# Shaping a minibinder to an OB-fold protein

The target is a Zn-ribbon domain-containing OB-fold protein from *Sphingomonas daechungensis*.

Target sequence: MGPEQQWREALGRGEFRLQRAIASGRVFFPPRVAEPGTGDRDWEWVSASGEGVVHSVTVVNPRPPEDAYAVVLVDLAEEVRVMSNVVGVAPNQIHIGMPVRATIRGRGTNAILLFEPA

Starting design, a 70-residue minibinder: SEERERLKKLLEEEAKETMKFQLRNFQSPDADYEVEAEVSDDFSTVFFTVRAGGKVMRLAIPGDFFFEAR

The predicted pose of the binder on its target:
Amino acid sequence: MGPEQQWREALGRGEFRLQRAIASGRVFFPPRVAEPGTGDRDWEWVSASGEGVVHSVTVVNPRPPEDAYAVVLVDLAEEVRVMSNVVGVAPNQIHIGMPVRATIRGRGTNAILLFEPA
Amino acid sequence: SEERERLKKLLEEEAKETMKFQLRNFQSPDADYEVEAEVSDDFSTVFFTVRAGGKVMRLAIPGDFFFEAR
């Protein structure tokens, strides 16, 4: 089972995990077989804190009647960047620098990783 | 230049695959996404057209998400 599937299965159990290279201590995302830049295959799963800050905001406007939503890049405390949505607030309330916390919606194969105001 | 266009094509292909993974993580894990990517001339932005289930979505994402040094 590859790292992507392992990551998804953990998410389905309500667990947000990141990879950490053992030699460098660098945390990385998305799931990969080897540490980016070095090719080091000696890594471990760690629990993500879920803490982050909005780095960028892109508002998507679907065709009516679908509501607008924001695609964000989030800088996690572990110094990795994740693309997601912020839920629980209107898109115009989302700003660069806004503190957010990871939240997992759903379980099993339908689980997705989202963020909410911290 | 020809070298610049080759680089843009390589980065567009990598950005497509990255975008498909990201979409499965925060939108729909089971959707079959068709993704087109266009890298801006200054590499600051990647423009995406995403198709799934007869719906079309367009978005622009900062290039630094895709092109940061490893």
């Amino acid at each position: 089972m590859g790292p992507e599937q392992q990551w998804r299965e953990a998410l389905g159990r309500g667990e947000f995990r990141l990879q950490r290279a053992i030699a460098s201590g660098r945390v990385f995302f998305p799931p990969r077989v080897a540490e980016p830049g070095t090719g080091d295959r000696d890594w471990e799963w760690v629990s993500a804190s879920g803490e982050g800050v909005v780095h960028s905001v892109t508002v998507v406007n679907p065709r009516p009647p679908e509501d607008a939503y924001a695609v964000v890049l989030v800088d996690l405390a572990e110094e990795v960047r994740v693309m997601s949505n912020v839920v629980g607030v209107a898109p115009n309330q989302i700003h660069i620098g806004m503190p957010v916390r990871a939240t997992i919606r759903g379980r099993g194969t339908n689980a997705i990783l989202l963020f909410e105001p911290a | 230049s020809e070298e610049r266009e080759r680089l843009k094509k390589l980065l567009e292909e990598e950005a497509k695959e990255t975008m498909k993974f990201q979409l499965r993580n925060f939108q729909s894990p089971d959707a079959d996404y068709e993704v087109e990517a266009e890298v801006s001339d200054d590499f600051s932005t990647v423009f995406f057209t995403v198709r799934a289930g007869g719906k079309v979505m367009r978005l622009a994402i900062p290039g630094d998400f895709f092109f940061e040094a490893r």

The binder's first helix lays Met19, Gln22 and Phe26 against target Met83, while its Asn25 meets target Trp7, Arg8 and Leu113. Its third strand, from Lys55 to Pro62, runs past target Glu66, Val60, Val71 and Leu73. From its second helix, Phe65 covers target Leu73, Arg81 and Met83.

All structures are predicted, and outcomes are computed from their interfaces rather than measured. Each design is compared with its parent, the best design so far.

## 1. F26M, L59F, D64E and F65V

With F26M, L59F, D64E and F65V in place, predicted binding is far weaker than the parent's. No reliable pose emerges. In the parent, binder Phe26 lies across target Val71, Met83, Ser84 and Asn85. Removing this ring and that of Phe65 probably strips away important packing, although the other edits may contribute.

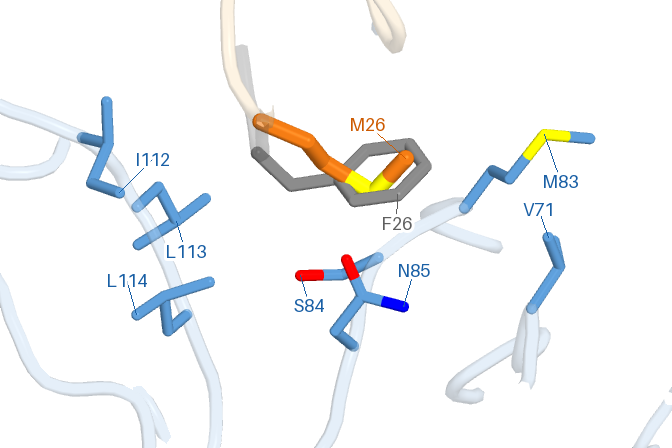
F26M beside target Val71, Met83, Ser84 and Asn85, with the old side chain gray, the new one orange and target residues blue. Each close-up shows one of several predicted models, with close polar atoms joined by dashes; the text follows the consensus of the predictions, so the two can differ.

## 2. F26L, Q27I, A60P and I61L

The set F26L, Q27I, A60P and I61L seems to hurt modelled binding. Binder Leu26 keeps target Met83 and Ser84 but misses Val71 and Asn85, and Ile27 cannot supply glutamine's hydrogen bond to target Tyr69. Binder Pro60 adds packing on target Thr58, but Leu61 only grazes Met83. The backbone hydrogen bond between binder Asn25 and target Leu113 also disappears, suggesting a looser helix end.

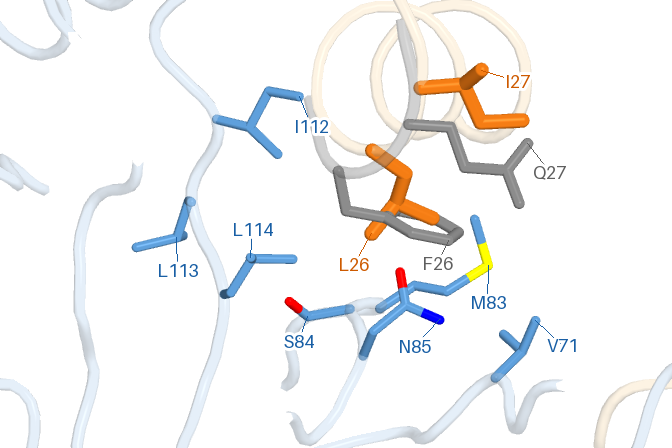
F26L and Q27I near target Val71, Met83, Asn85 and Ile112.

## 3. F26L and F66Y

The binder with F26L and F66Y is predicted to be weaker than the parent. Its Leu26 again misses target Val71, while Tyr66 stays peripheral. Binder Gln27 and Pro62 lose their respective contacts with target Tyr69 and Leu73. Leucine may lack the reach of phenylalanine, though neither design isolates that edit.

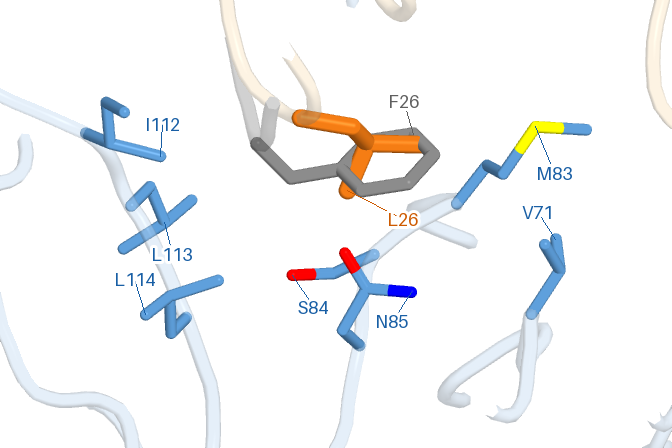
F26L against target Val71, Met83, Ser84 and Asn85.

## 4. I61N and F65S

Where I61N and F65S are made, predicted affinity falls steeply. The binder can no longer be placed with confidence. Both original side chains rest on target Met83, and their polar replacements would presumably pay to shed water there while offering less hydrophobic packing.

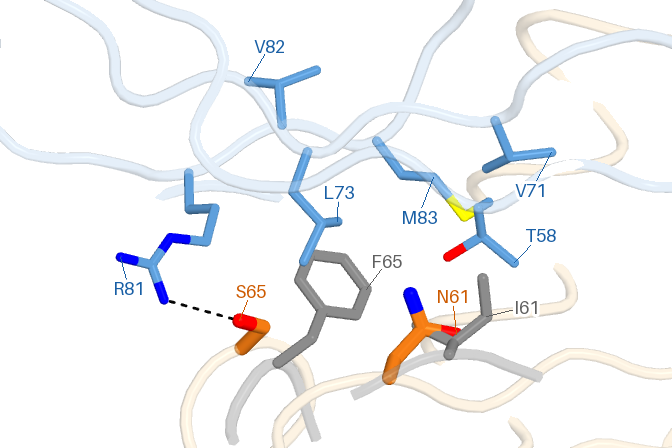
I61N and F65S among target Thr58, Leu73, Arg81 and Met83.

## 5. N25E and R70D

Consider N25E with R70D: relative to the parent, computed affinity is greatly lowered. The pose becomes uncertain. R70D removes a positive charge near target Arg32, but any benefit is hidden. N25E may be costly because it brings a longer, charged side chain against target Trp7, even with Arg8 nearby.

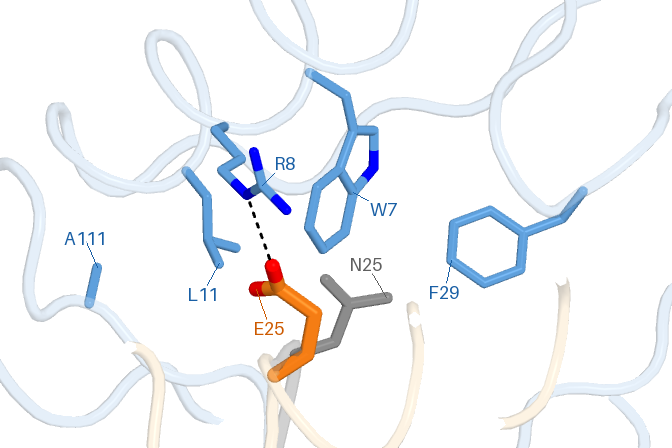
N25E beside target Trp7, Arg8 and Phe29.

## 6. N25V and A69N

With N25V and A69N in place, the target is predicted to be engaged better than by the parent. Binder Val25 gives up the hydrogen bond to target Arg8, keeps Trp7, and adds packing against Leu113 while preserving the backbone bond to it. Binder Asn69 makes no consistent contact, so valine's hydrophobic fit is the likelier explanation. Both edits are carried forward.

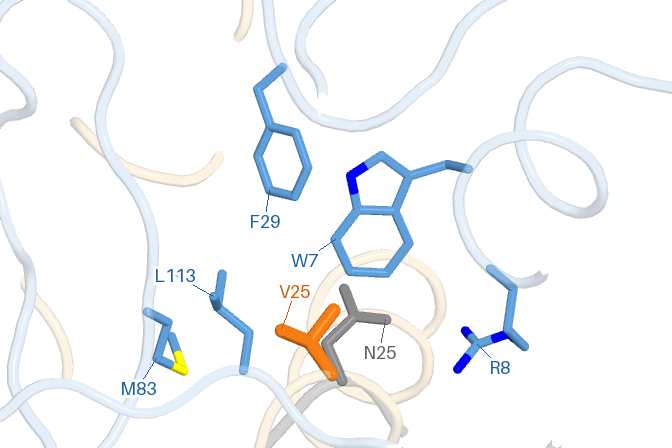
N25V beside target Trp7, Arg8 and Leu113.

## 7. F26D and Q27M

The pair F26D and Q27M appears to hurt predicted binding badly. No dependable pose remains. Binder Asp26 would put a carboxylate where a ring covered target Val71 and Met83, probably an expensive burial, and Met27 lacks the amide that bonded to target Tyr69.

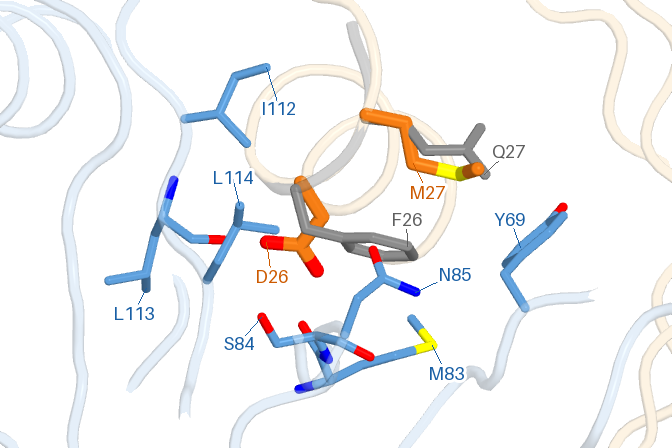
F26D and Q27M near target Tyr69, Met83 and Asn85.

## 8. M19L, F26V, Q27I and E68W

The binder bearing M19L, F26V, Q27I and E68W is expected to be far weaker than the parent. Its placement is unresolved. Two side chains touching target Met83 are shortened, and the polar partners of target Tyr69 and Arg32 are removed. The result fits a need for binder Phe26 without singling it out.

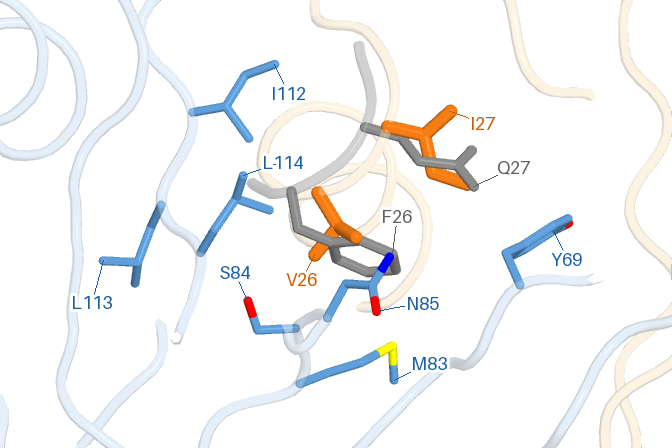
F26V and Q27I near target Tyr69, Met83 and Ser84.

## 9. I61V and P62A

Where I61V and P62A are introduced, modelled affinity drops sharply. In the parent, binder Ile61 and Pro62 both touch target Leu73. Val61 retains only target Met83, and Ala62 has no lasting contact. Binder Gln22 also loses its hydrogen bond to the Met83 backbone. Even modest trimming seems costly on this stretch of strand.

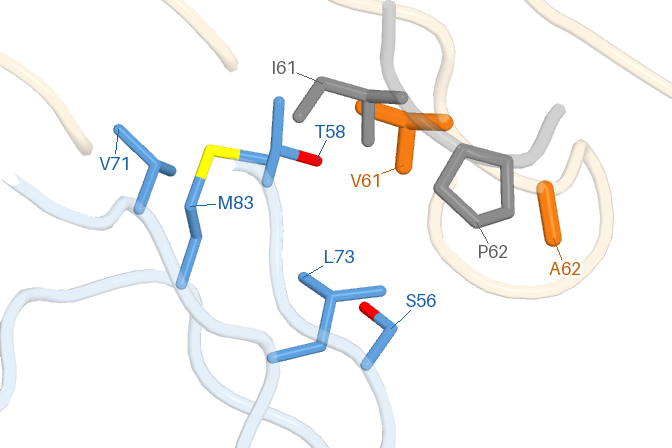
I61V and P62A facing target Thr58, Leu73 and Met83.

## 10. V25H, K55E, D64Q and E68Y

Consider V25H, K55E, D64Q and E68Y: predicted affinity lies far below the parent's. No trustworthy pose is found. The last three edits remove the charges that paired with target Glu66, Arg81 and Arg32, respectively, and binder His25 may be too bulky or polar beside target Trp7 and Leu113. These effects cannot be separated.

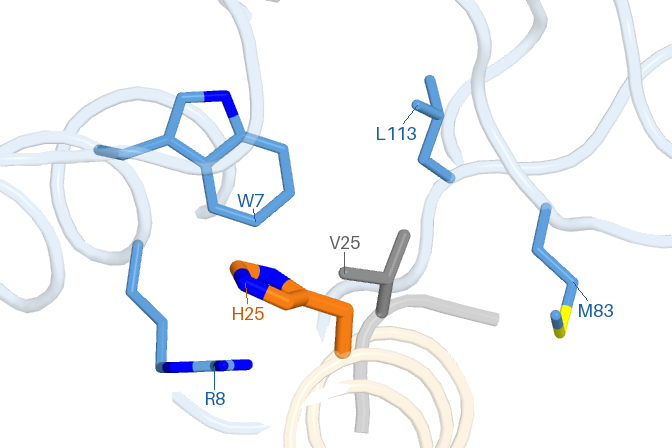
V25H laid onto the parent's pose, beside target Trp7, Arg8 and Leu113.

## 11. Q22F and E68W

With Q22F and E68W in place, modelled binding is better than the parent's. Binder Phe22 trades a hydrogen bond to the target Met83 backbone for packing across Phe29, Pro30, Val82 and Met83. Binder Trp68 forfeits the salt bridge to target Arg32 and finds no steady partner, so the ring at position 22 probably supplies the gain. This design becomes the parent.

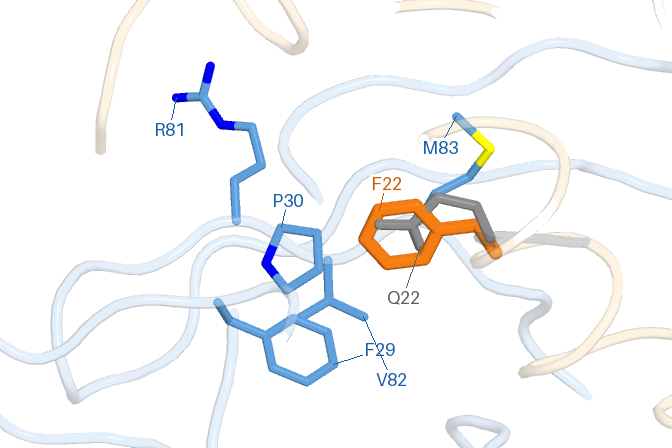
Q22F among target Phe29, Pro30, Val82 and Met83.

## 12. E14T and M19D

Together, E14T and M19D seem to damage computed binding severely. The complex has no well-defined arrangement. Binder Glu14 has no regular target contact in the parent, whereas Met19 lies on target Met83. A charge at that nonpolar contact is the likelier problem, although both replacements could also destabilize the helix.

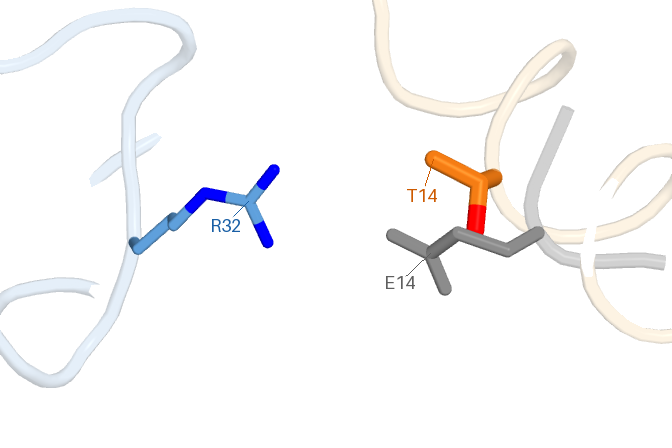
E14T superimposed on the parent's pose, with target Arg32.

## 13. F22R, M57A, I61E and F66R

The binder with F22R, M57A, I61E and F66R is predicted to be much weaker than the parent. It adopts no convincing pose. Binder positions 22 and 61 would now bring charges to the hydrophobic surface around target Met83, and Ala57 offers little to target Val60. Lost packing plausibly compounds the cost of burying charge.

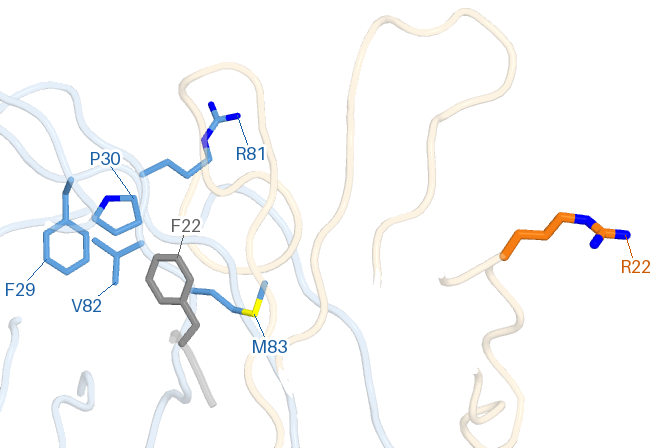
F22R laid onto the parent's pose, among target Phe29, Pro30, Arg81 and Met83.

## 14. F22W, K55N, M57V and F66M

Where F22W, K55N, M57V and F66M are made, predicted affinity climbs. Binder Trp22 presents a larger ring to the same partners, and Val57 reaches target Pro62 as well as Val60. Binder Asn55 replaces the salt bridge to target Glu66 with a hydrogen bond, while Met66 remains marginal.

Elsewhere, binder Arg70 gains a backbone hydrogen bond to target Arg81, but Phe21, Phe26 and Ile61 lose target Trp7, Asn85 and Leu73, respectively. No single edit can be credited, and all four are kept.

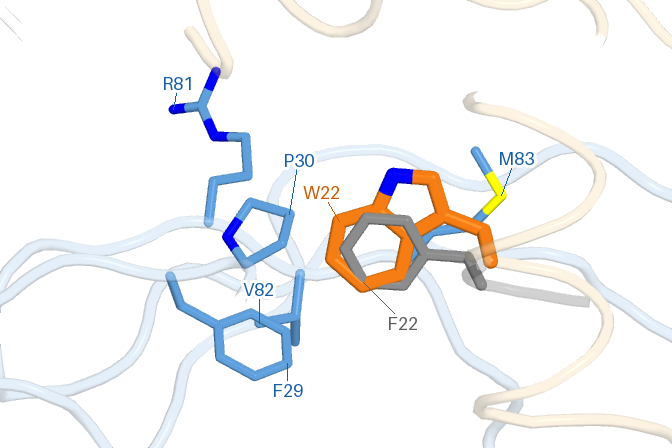
F22W among target Phe29, Pro30, Val82 and Met83.

## 15. D30H and F65I

Consider D30H with F65I: against the parent, expected affinity is much reduced. Binder His30 gains hydrogen bonds to target Thr109 and Asn110. Binder Ile65, however, loses target Val82 and Met83, keeping Leu73 and Arg81 and adding His55. The contacts just gained by binder Val57 and Arg70 vanish too. New polar bonds at the rim apparently cannot offset lost central packing.

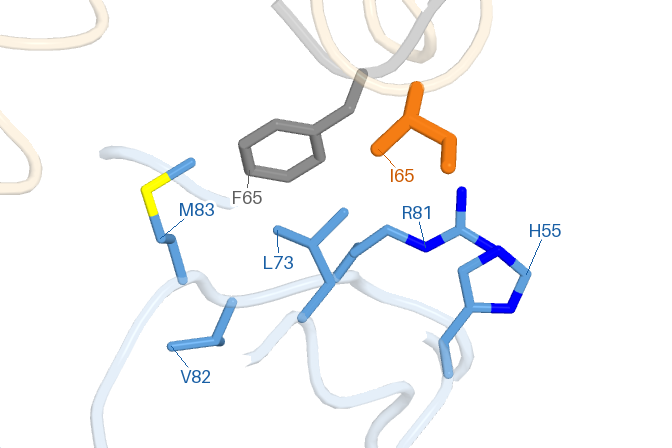
F65I near target His55, Leu73, Val82 and Met83.

## 16. V25G and A60D

With V25G and A60D in place, the target is predicted to be engaged far less well than by the parent. Binder Gly25 keeps the backbone bond to target Leu113 but has no side chain to pack against it or Trp7, and may loosen the helix. Binder Asp60, like alanine, only brushes target Thr58. Binder Val57, Phe65 and Arg70 also lose contacts, suggesting a wider shift.

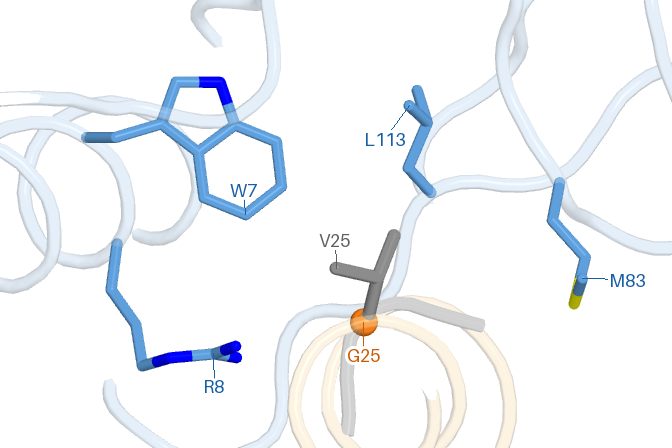
V25G beside target Trp7, Arg8 and Leu113.

## The final design and what the target favors

Design 14 is the best overall, with a confidently modelled interface and far better predicted binding than the start. It carries Q22W, N25V, K55N, M57V, F66M, E68W and A69N.

Final sequence: SEERERLKKLLEEEAKETMKFWLRVFQSPDADYEVEAEVSDDFSTVFFTVRAGGNVVRLAIPGDFMFWNR

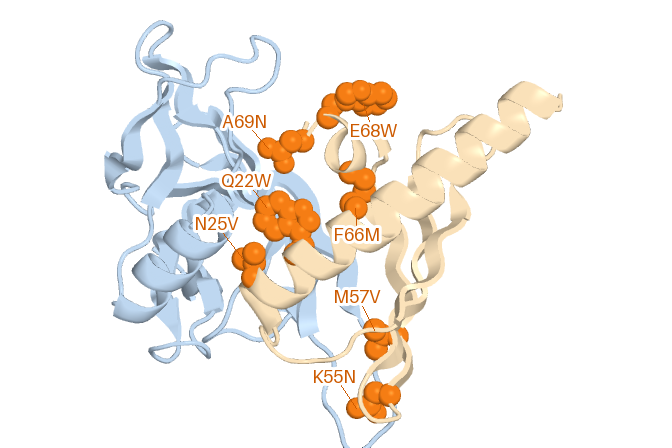
The final complex, with the target pale blue, the binder pale orange and side chains that differ from the start as orange spheres.

The predictions favor a hydrophobic enclosure of target Met83, built from aromatic rings at binder positions 22, 26 and 65 and supported by Met19 and Ile61. At binder position 25, they favor a compact nonpolar side chain against target Trp7 and Leu113, with the backbone hydrogen bond intact. Binder Val57, Leu59 and Pro62 extend the packing along the strand. Polar groups suit the rim, where binder Gln27 and Asn55 meet target Tyr69 and Glu66, and binder Asn69 now reaches the target backbone at Phe29 and Arg81.

Because every design combines edits, these preferences remain inferences. The predictions argue against replacing the rings at binder positions 26 and 65 with smaller side chains, trimming positions 61 and 62, removing the side chain at 25, or placing charge at 19, 22, 25, 26 or 61.